Side-chain replacements in a minibinder against phosphopantetheine adenylyltransferase

A tyrosine on one helix of bacterial phosphopantetheine adenylyltransferase, an enzyme of coenzyme A synthesis, offered a binder both an aromatic ring and a hydrogen-bonding hydroxyl. The site around it included a methionine, several leucines, scattered acidic residues and a loop bearing adjacent lysines.

Target sequence: MKRALTPGTFDPITSGHLDVITRAAQLVDEVVVAVAASPKKQPLFSLEERADLVCQATKHLSNVRVVPFDDLLVDFAEKMGATVVIKGLRAITDFEYEFQMTALNYQLNQALETLFIMSPPQYMYLSSSIVREIASLGGDVAQFVPECVNEALLKKFSA

Starting minibinder, 76 residues: GDFDKLTAKELKELLRKIIEKIKNSEPGERLTVNFLGMDVSFQYFDDDNGDDDDFLVKVIDEDGDEIYVFPIPINQ

Co-folded model of the target and the binder:
């Protein structure tokens, strides 16, 4: 059994995230989408909302499950029986941060590998932050997010 | 301190102490934890990269000079 983690805050999940998850699901036997609690970051959606949106966006993928976590990533990977972390690589990626995080995680557990999937051109500049910003200003984000996320954003900003 | 010489267990313990200290603090604040009988001084900063809002920890010496930099795990 090859199991991968795809970690993130997912506030919210975007079409760029879904692309990475979908491609990861083709490379391994199971993908665990690890939704970070991240209370210090004060996310727009609650942990429950974020996990539910990821579930809805990935329900068509038979080998993907969604699990919230609030532990060190390496310890959570061990709990899940995952040996690889798969992350997207985009133009907005802080490569220095990602390299440092990879080195730290390797020092904490040398059995855990990190792989990066190069995002296609249409998602190279897509982030949850820009999606939240456009939606908060009344902009249309339907092309950048799963349908369930678009509906959730409309509801969040109509109140 | 020499973080290259820490075991994986010791490094996890240090990270957990730093994370706990950060919970009730503001970015940029000079903070200290005691670890292995030594005071480890650090600051942390919001790494505002537009997608996964992460923090960087900068361990500093007595003069405030950066001696080691590492990320805080995303779930913290």
């Amino acid at each position: 059994m090859k199991r991968a983690l795809t970690p993130g805050t997912f506030d919210p999940i975007t079409s760029g995230h879904l692309d990475v998850i979908t491609r990861a699901a083709q490379l391994v036997d199971e993908v665990v989408v690890a939704v970070a609690a991240s209370p210090k970051k004060q996310p727009l959606f609650s942990l429950e909302e974020r996990a539910d949106l990821v579930c809805q966006a990935t329900k068509h993928l038979s080998n993907v499950r969604v699990v919230p976590f609030d532990d060190l990533l390496v310890d959570f990977a061990e709990k899940m029986g995952a040996t690889v972390v798969i992350k997207g690589l985009r133009a907005i990626t802080d490569f220095e941060y990602e390299f440092q995080m990879t080195a730290l995680n390797y020092q904490l557990n040398q059995a855990l590998e990190t792989l990066f999937i190069m995002s296609p051109p249409q998602y190279m500049y897509l982030s949850s932050s820009i999606v939240r910003e456009i939606a908060s200003l009344g902009g249309d984000v339907a092309q950048f997010v799963p349908e369930c996320v678009n509906e959730a954003l409309l509801k969040k900003f109509s109140a | 301190g020499d973080f290259d010489k820490l075991t994986a267990k010791e490094l996890k313990e240090l990270l957990r102490k730093i994370i706990e200290k950060i919970k009730n603090s503001e970015p940029g604040e000079r903070l200290t934890v005691n670890f292995l009988g030594m005071d480890v001084s650090f600051q942390y900063f919001d790494d505002d990269n537009g997608d996964d809002d992460d923090f960087l920890v900068k361990v500093i010496d007595e003069d405030g000079d950066e001696i080691y930099v590492f990320p805080i795990p995303i779930n913290q």

All structures and binding outcomes described here were predicted by computation, and none was measured.

The binder's first helix lay against target L72, L104 and L108, while its strands and loops met target Y97, K40 and K41. Each variant was made from, and compared with, the template, meaning the best design up to that point.

1. G50D+P71L+N75R+Q76R ranked lower than the starting design. In the template, binder P71 rested among target Y97, Q100, M101 and L104, N75 hydrogen-bonded to the backbone of target D71, and G50 bonded through its backbone to target S127 and S129. Binder Q76 only grazed the surface. The variant could not be placed reliably, so crowding by the larger side chains remained a conjecture.

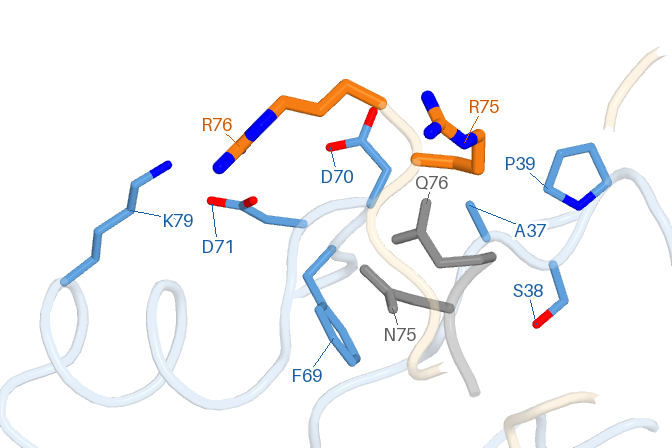
N75R+Q76R laid onto the template's pose, with old side chains gray, new ones orange, and target residues including S38, F69, D70 and D71 blue. These views use one predicted model apiece and draw its polar contacts as dashes; the description keeps to bonds found in a majority of the models.

2. K9E+S41E+D46E+N49D left the ranking about the same. Binder positions 9 and 41 made no lasting contact before or after. E46 lost the salt bridge that D46 had made with target K41, and D49 only brushed target D94, against which N49 had packed. These contacts may have mattered little, or small shifts elsewhere may have offset their loss.

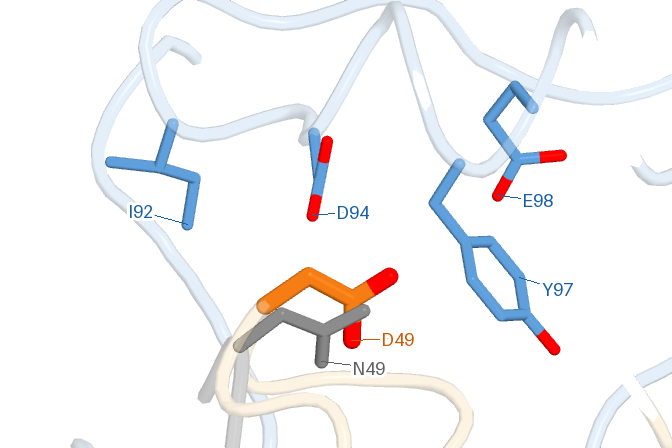
N49D beside target I92, D94, Y97 and E98.

3. K9D made no appreciable difference to predicted binding. Neither side chain at this position on the binder's helix engaged the target steadily, which probably explained why reversing the charge was tolerated.

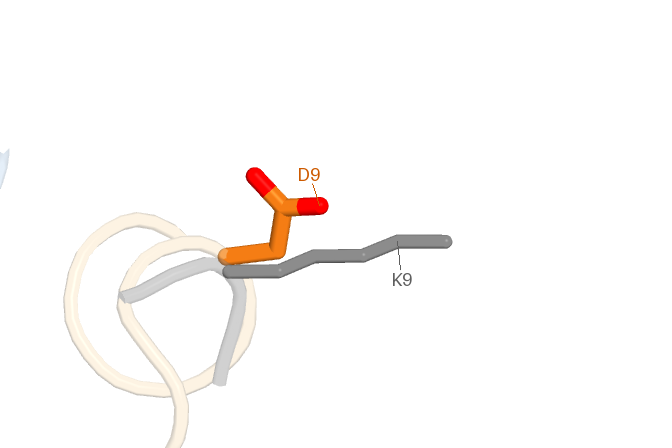
K9D, with no target residue near enough to be drawn.

4. With G50D+P73V, the modelled interaction held level. Binder D50 lay against target S127 and S128 and hydrogen-bonded to the backbone of S128 and S129, in place of the glycine's bonds. A carboxylate is a natural partner for exposed backbone amides. Binder V73 gave up the proline's contact with target L72 and scarcely reached M101. The template was kept.

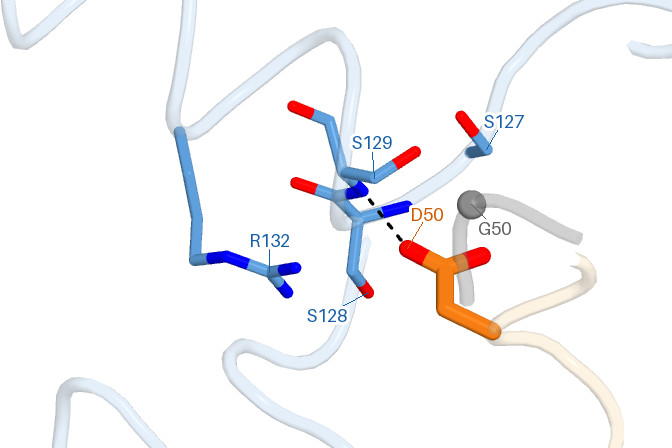
G50D near target S127, S128, S129 and R132, with the old binder laid onto the new pose.

5. R16K+I18L ranked alongside the template. On the binder's helix, R16 had formed salt bridges with target D71 and D75 and leaned on L72. Lysine preserved the D75 bridge and the L72 contact, suggesting that the bridge to D71 was dispensable. Binder position 18 stayed out of the interface.

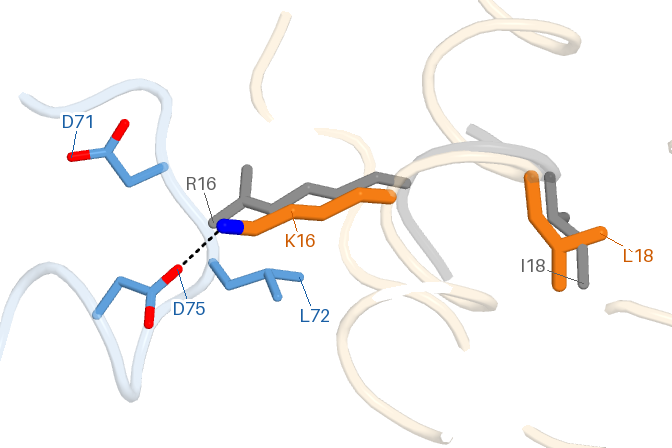
R16K+I18L with target D71, L72 and D75.

6. R16K alone also left predicted binding essentially unchanged. This time the lysine only skimmed target L72 and D75, while binder K12 settled against D75 and drew away from target L108. The arginine's salt bridges thus appeared to contribute little.

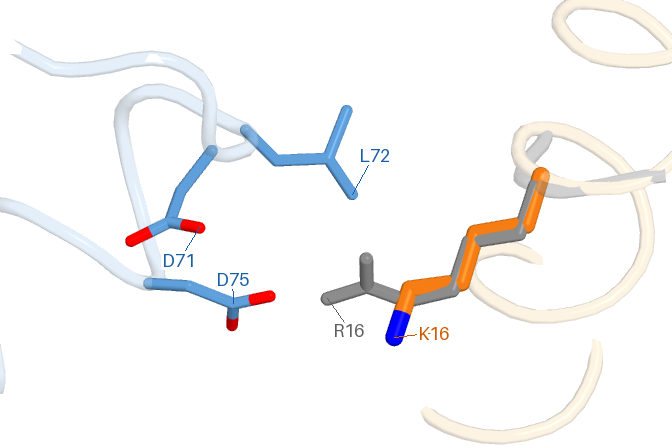
R16K with target D71, L72 and D75.

7. L15F+D54L+F55Q+P71W was predicted to weaken binding greatly. In the template, binder L15 met target L104 and L108, D54 hydrogen-bonded to target Y97, F55 lay along target K40 and K41, and P71 fitted against the helix carrying Y97. No dependable pose emerged for the variant. Bulky rings at positions 15 and 71 might have overfilled the interface, but no single replacement could be blamed.

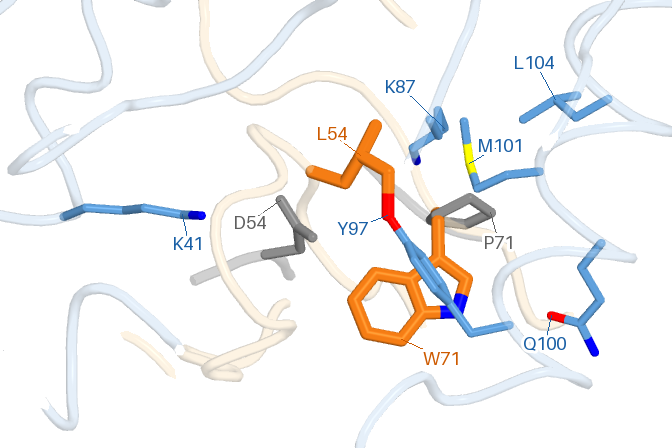
P71W+D54L among target K41, K87, Y97, Q100, M101 and L104.

8. L15I neither raised nor lowered the ranking noticeably. Isoleucine covered target L104 and L108 as leucine had, although binder P71 lost its contact with L104. This hydrophobic patch seemed to accept a differently branched side chain of equal size.

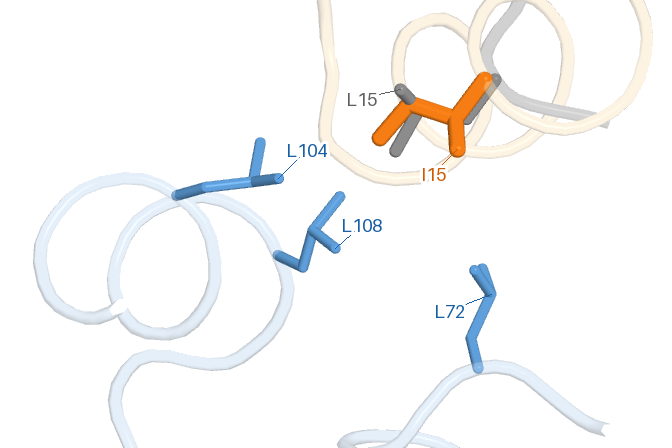
L15I facing target L72, L104 and L108.

9. K12F made the modelled interaction much weaker. Binder K12 had laid its hydrocarbon stem against target L72 and L108 while its charged tip paired with target D75. The variant had no trustworthy placement. Phenylalanine offers hydrophobic surface but no charge and less flexibility, so the lost salt bridge or the ring's bulk could have been responsible.

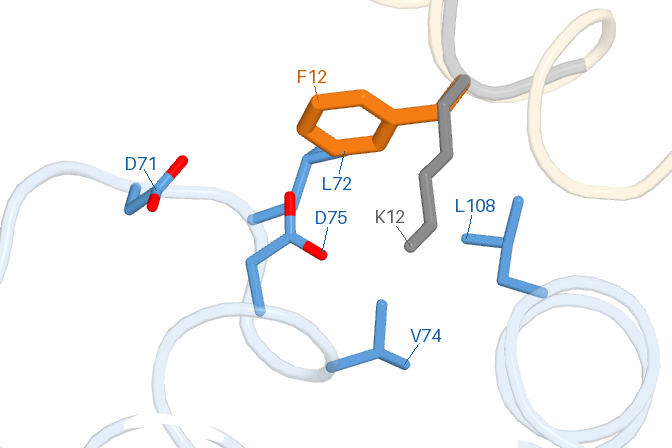
K12F laid onto the template's pose, near target D71, L72, V74, D75 and L108.

10. L11Y+K12I ranked far lower. Binder L11 had nestled against target L104, Q107 and L108, and isoleucine at position 12 could not replace the bridge to target D75. Again the complex could not be modelled with confidence. The result fitted a need for lysine at position 12, though the tyrosine might also have done harm.

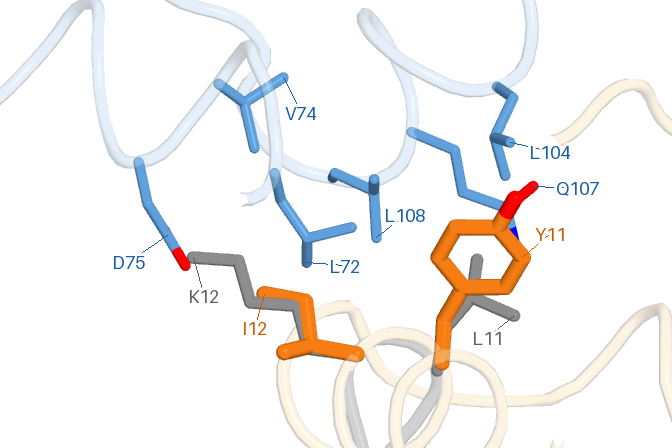
L11Y+K12I laid onto the template's pose, near target L72, D75, L104, Q107 and L108.

11. P73E was predicted to strengthen binding greatly. The proline, on the binder's fourth strand, had rested on target L72, whereas the glutamate made only glancing contact with target L73 and M101. Binder N75 gained a hydrogen bond to the backbone of target S38, and some packing was lost elsewhere. These contacts did not explain so large a gain. The variant became the template.

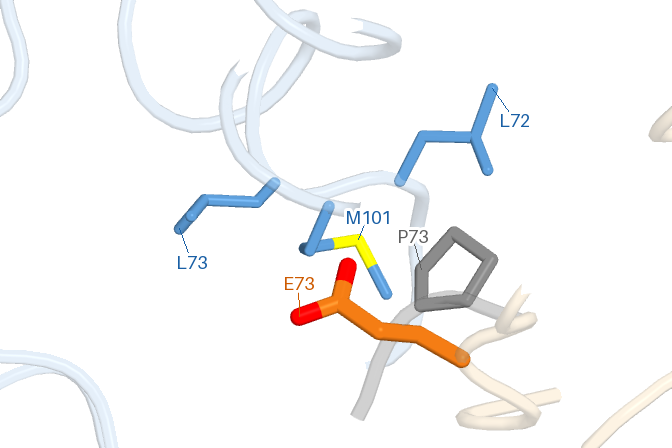
P73E near target L72, L73 and M101.

12. With R16K+D54L, the modelled interaction got stronger. Binder L54 retained a backbone hydrogen bond to target K41 and added nonpolar contact with M101, while K16 engaged target L72 and D75. Binder E73 now formed a salt bridge with target K87, although D51 lost its bridge to target R90. Because R16K had been neutral earlier, D54L seemed the likelier contributor, but it was not tested alone. Both were carried forward.

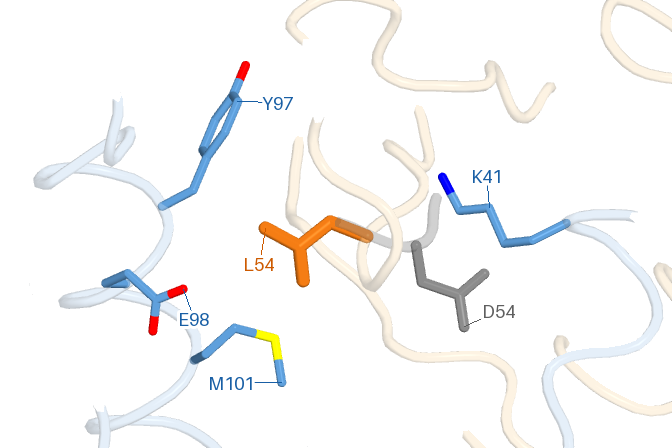
D54L with target K41, Y97, E98 and M101.

13. I72L ranked about level with the template and was not retained. Either side chain at this binder position only just reached target M101, so exchanging the isomers presumably had little packing to alter.

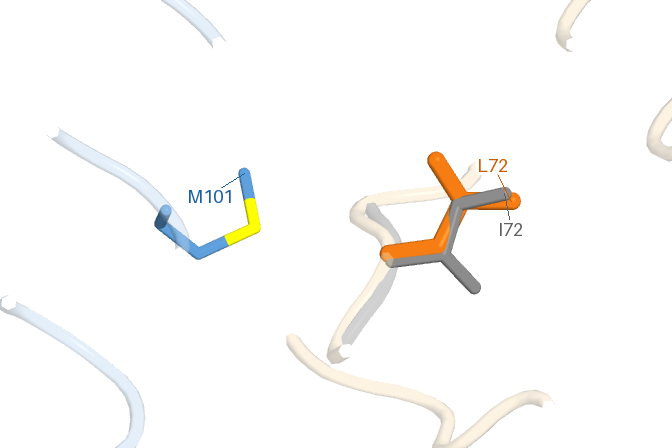
I72L beside target M101.

14. Q76F weakened the modelled interaction. The binder's last residue had lain against target D70 and D71. Phenylalanine kept those contacts and reached target L72, but binder N75 lost its packing against D70. An aromatic ring may have suited this acidic loop less well than a polar amide, despite touching more of it.

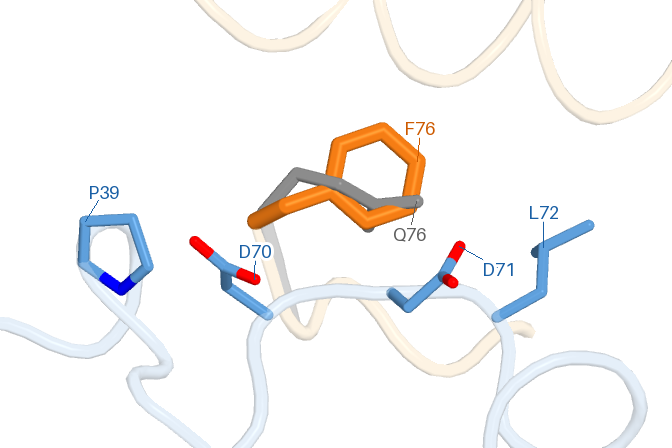
Q76F near target P39, D70, D71 and L72.

15. L54R+F55Y produced no clear change in rank. Binder R54 exchanged the leucine's contacts with target K41 and M101 for packing on Y97 and a salt bridge with E98. Binder Y55 touched target K40 but no longer K41, and hydrogen bonds from binder I22 and Y44 to K40 disappeared. Gains and losses may have cancelled, and the template stood.

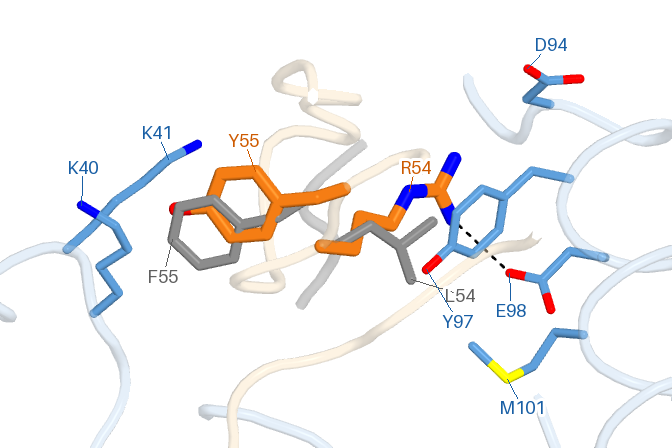
L54R+F55Y with target K40, K41, D94, Y97, E98 and M101.

16. L11K+D47Y+L54R+F70L ranked higher. Binder D47 had sat near the like charge of target D94, whereas Y47 packed against D94 and Y97. Binder R54 bridged to target D94 and E98 and also lay on Y97. Binder K11 lost the leucine's contact with target L104 but hydrogen-bonded to Q107, and position 70 went from slight contact with target Q100 to no steady contact. Better charge matching around Y97 was a plausible cause, though no replacement was isolated. All four entered the template.

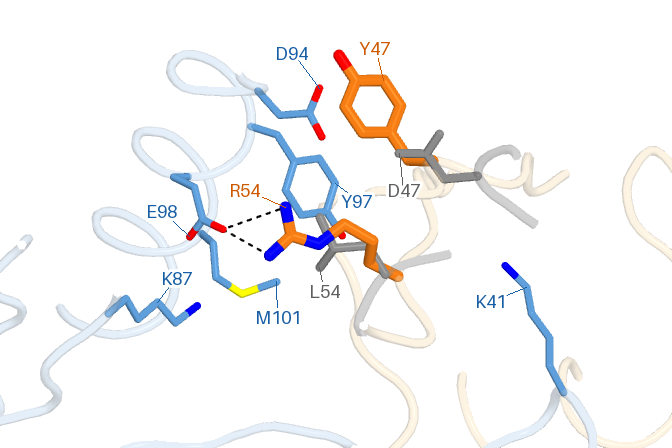
L54R+D47Y among target K41, K87, D94, Y97, E98 and M101.

17. K12L+D53V was predicted to weaken binding. Binder L12 still touched target L108 but lost L72 and the salt bridge with D75. Binder V53 lay against target S38 and K41, without the aspartate's hydrogen bonds to the backbone of K40 and K41. Each replacement removed polar interactions, and either could have accounted for the decline.

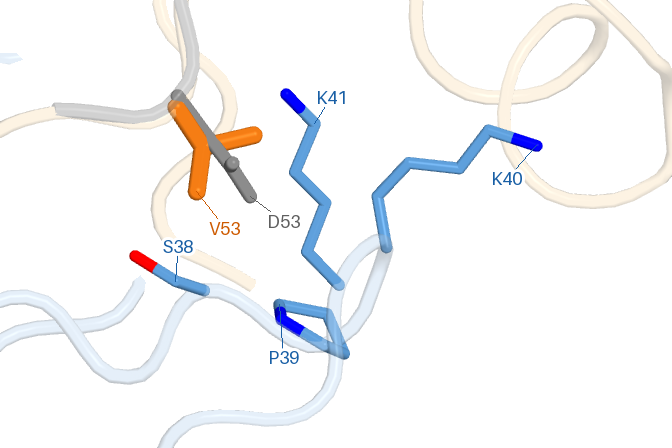
D53V beside target S38, P39, K40 and K41.

18. K12H ranked lower than the template. Histidine stayed against target L72 and D75, but made a hydrogen bond in place of the salt bridge, and neither it nor binder A8 packed against target L108. Shorter and mostly uncharged, it apparently reproduced only part of the lysine's role.

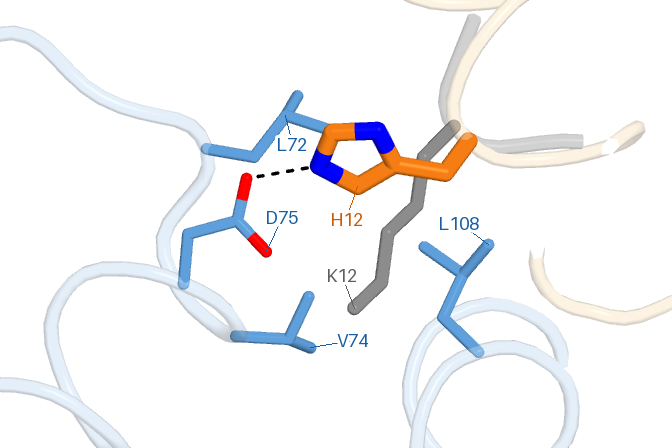
K12H with target L72, V74, D75 and L108.

19. With K11N+L15V+I19L+D51L, the modelled interaction got far weaker. Binder D51 had hydrogen-bonded to target H17 and S128 and paired with R90. Leucine instead lay among target residues including H17, V20 and L89, and the pose shifted. On the binder's helix, N11 lost the hydrogen bond to target Q107, V15 moved from target L104 and L108 to L72, and L19 lost a faint contact with L72. Binder K12 and K16 also left that leucine. The new nonpolar contacts evidently did not compensate, though the individual effects could not be separated.

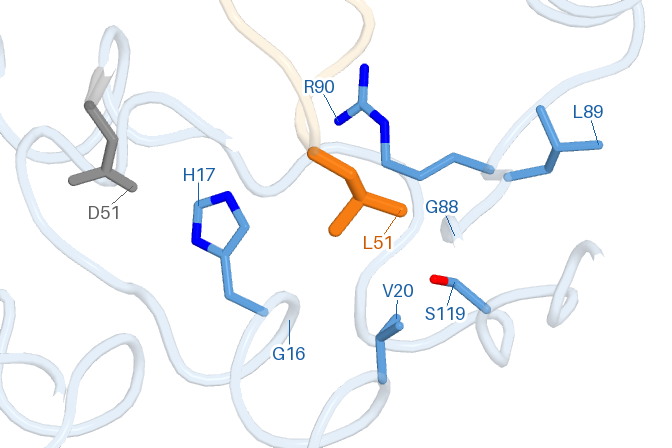
D51L near target H17, V20, L89 and R90, with the old binder laid onto the new pose.

The best design overall was variant 16, which differed from the start by L11K+R16K+D47Y+D54R+F70L+P73E. It ranked far above the starting design, and its interface was predicted with confidence.

Final sequence: GDFDKLTAKEKKELLKKIIEKIKNSEPGERLTVNFLGMDVSFQYFDYDNGDDDRFLVKVIDEDGDEIYVLPIEINQ

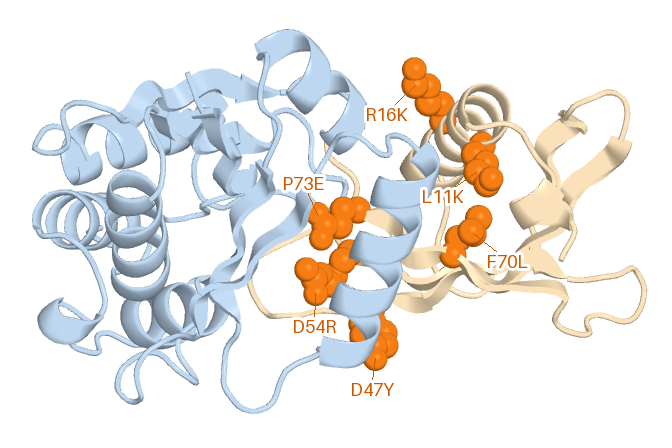
The final complex, with the target pale blue, the binder pale orange and side chains that differ from the start as orange spheres.

On the binder's helix, the predictions favored hydrophobic packing edged with positive charge. Leucine or isoleucine at position 15 covered target L104 and L108, and lysine at position 12 spanned target L72, L108 and D75. Every variant lacking that lysine ranked lower, whereas position 16 accepted lysine or arginine.

Around target Y97, the favored arrangement combined packing from binder Y47, L56 and P71 with an arginine at position 54 facing target D94 and E98, although leucine there also featured in an improved variant. Glutamate at binder position 73, eventually paired with target K87, was the only single replacement to give a large predicted gain. In the loops, the best model retained binder D51 for target H17, R90 and S128, D53 for the backbone of target K40 and K41, and N75 beside target S38.

The predictions disfavored phenylalanine or histidine at binder position 12 and phenylalanine at position 76. Less certainly, since these came only in combinations, they argued against larger side chains at position 71, aromatic rings at 11 and 15, and nonpolar replacements for the aspartates at 51 and 53.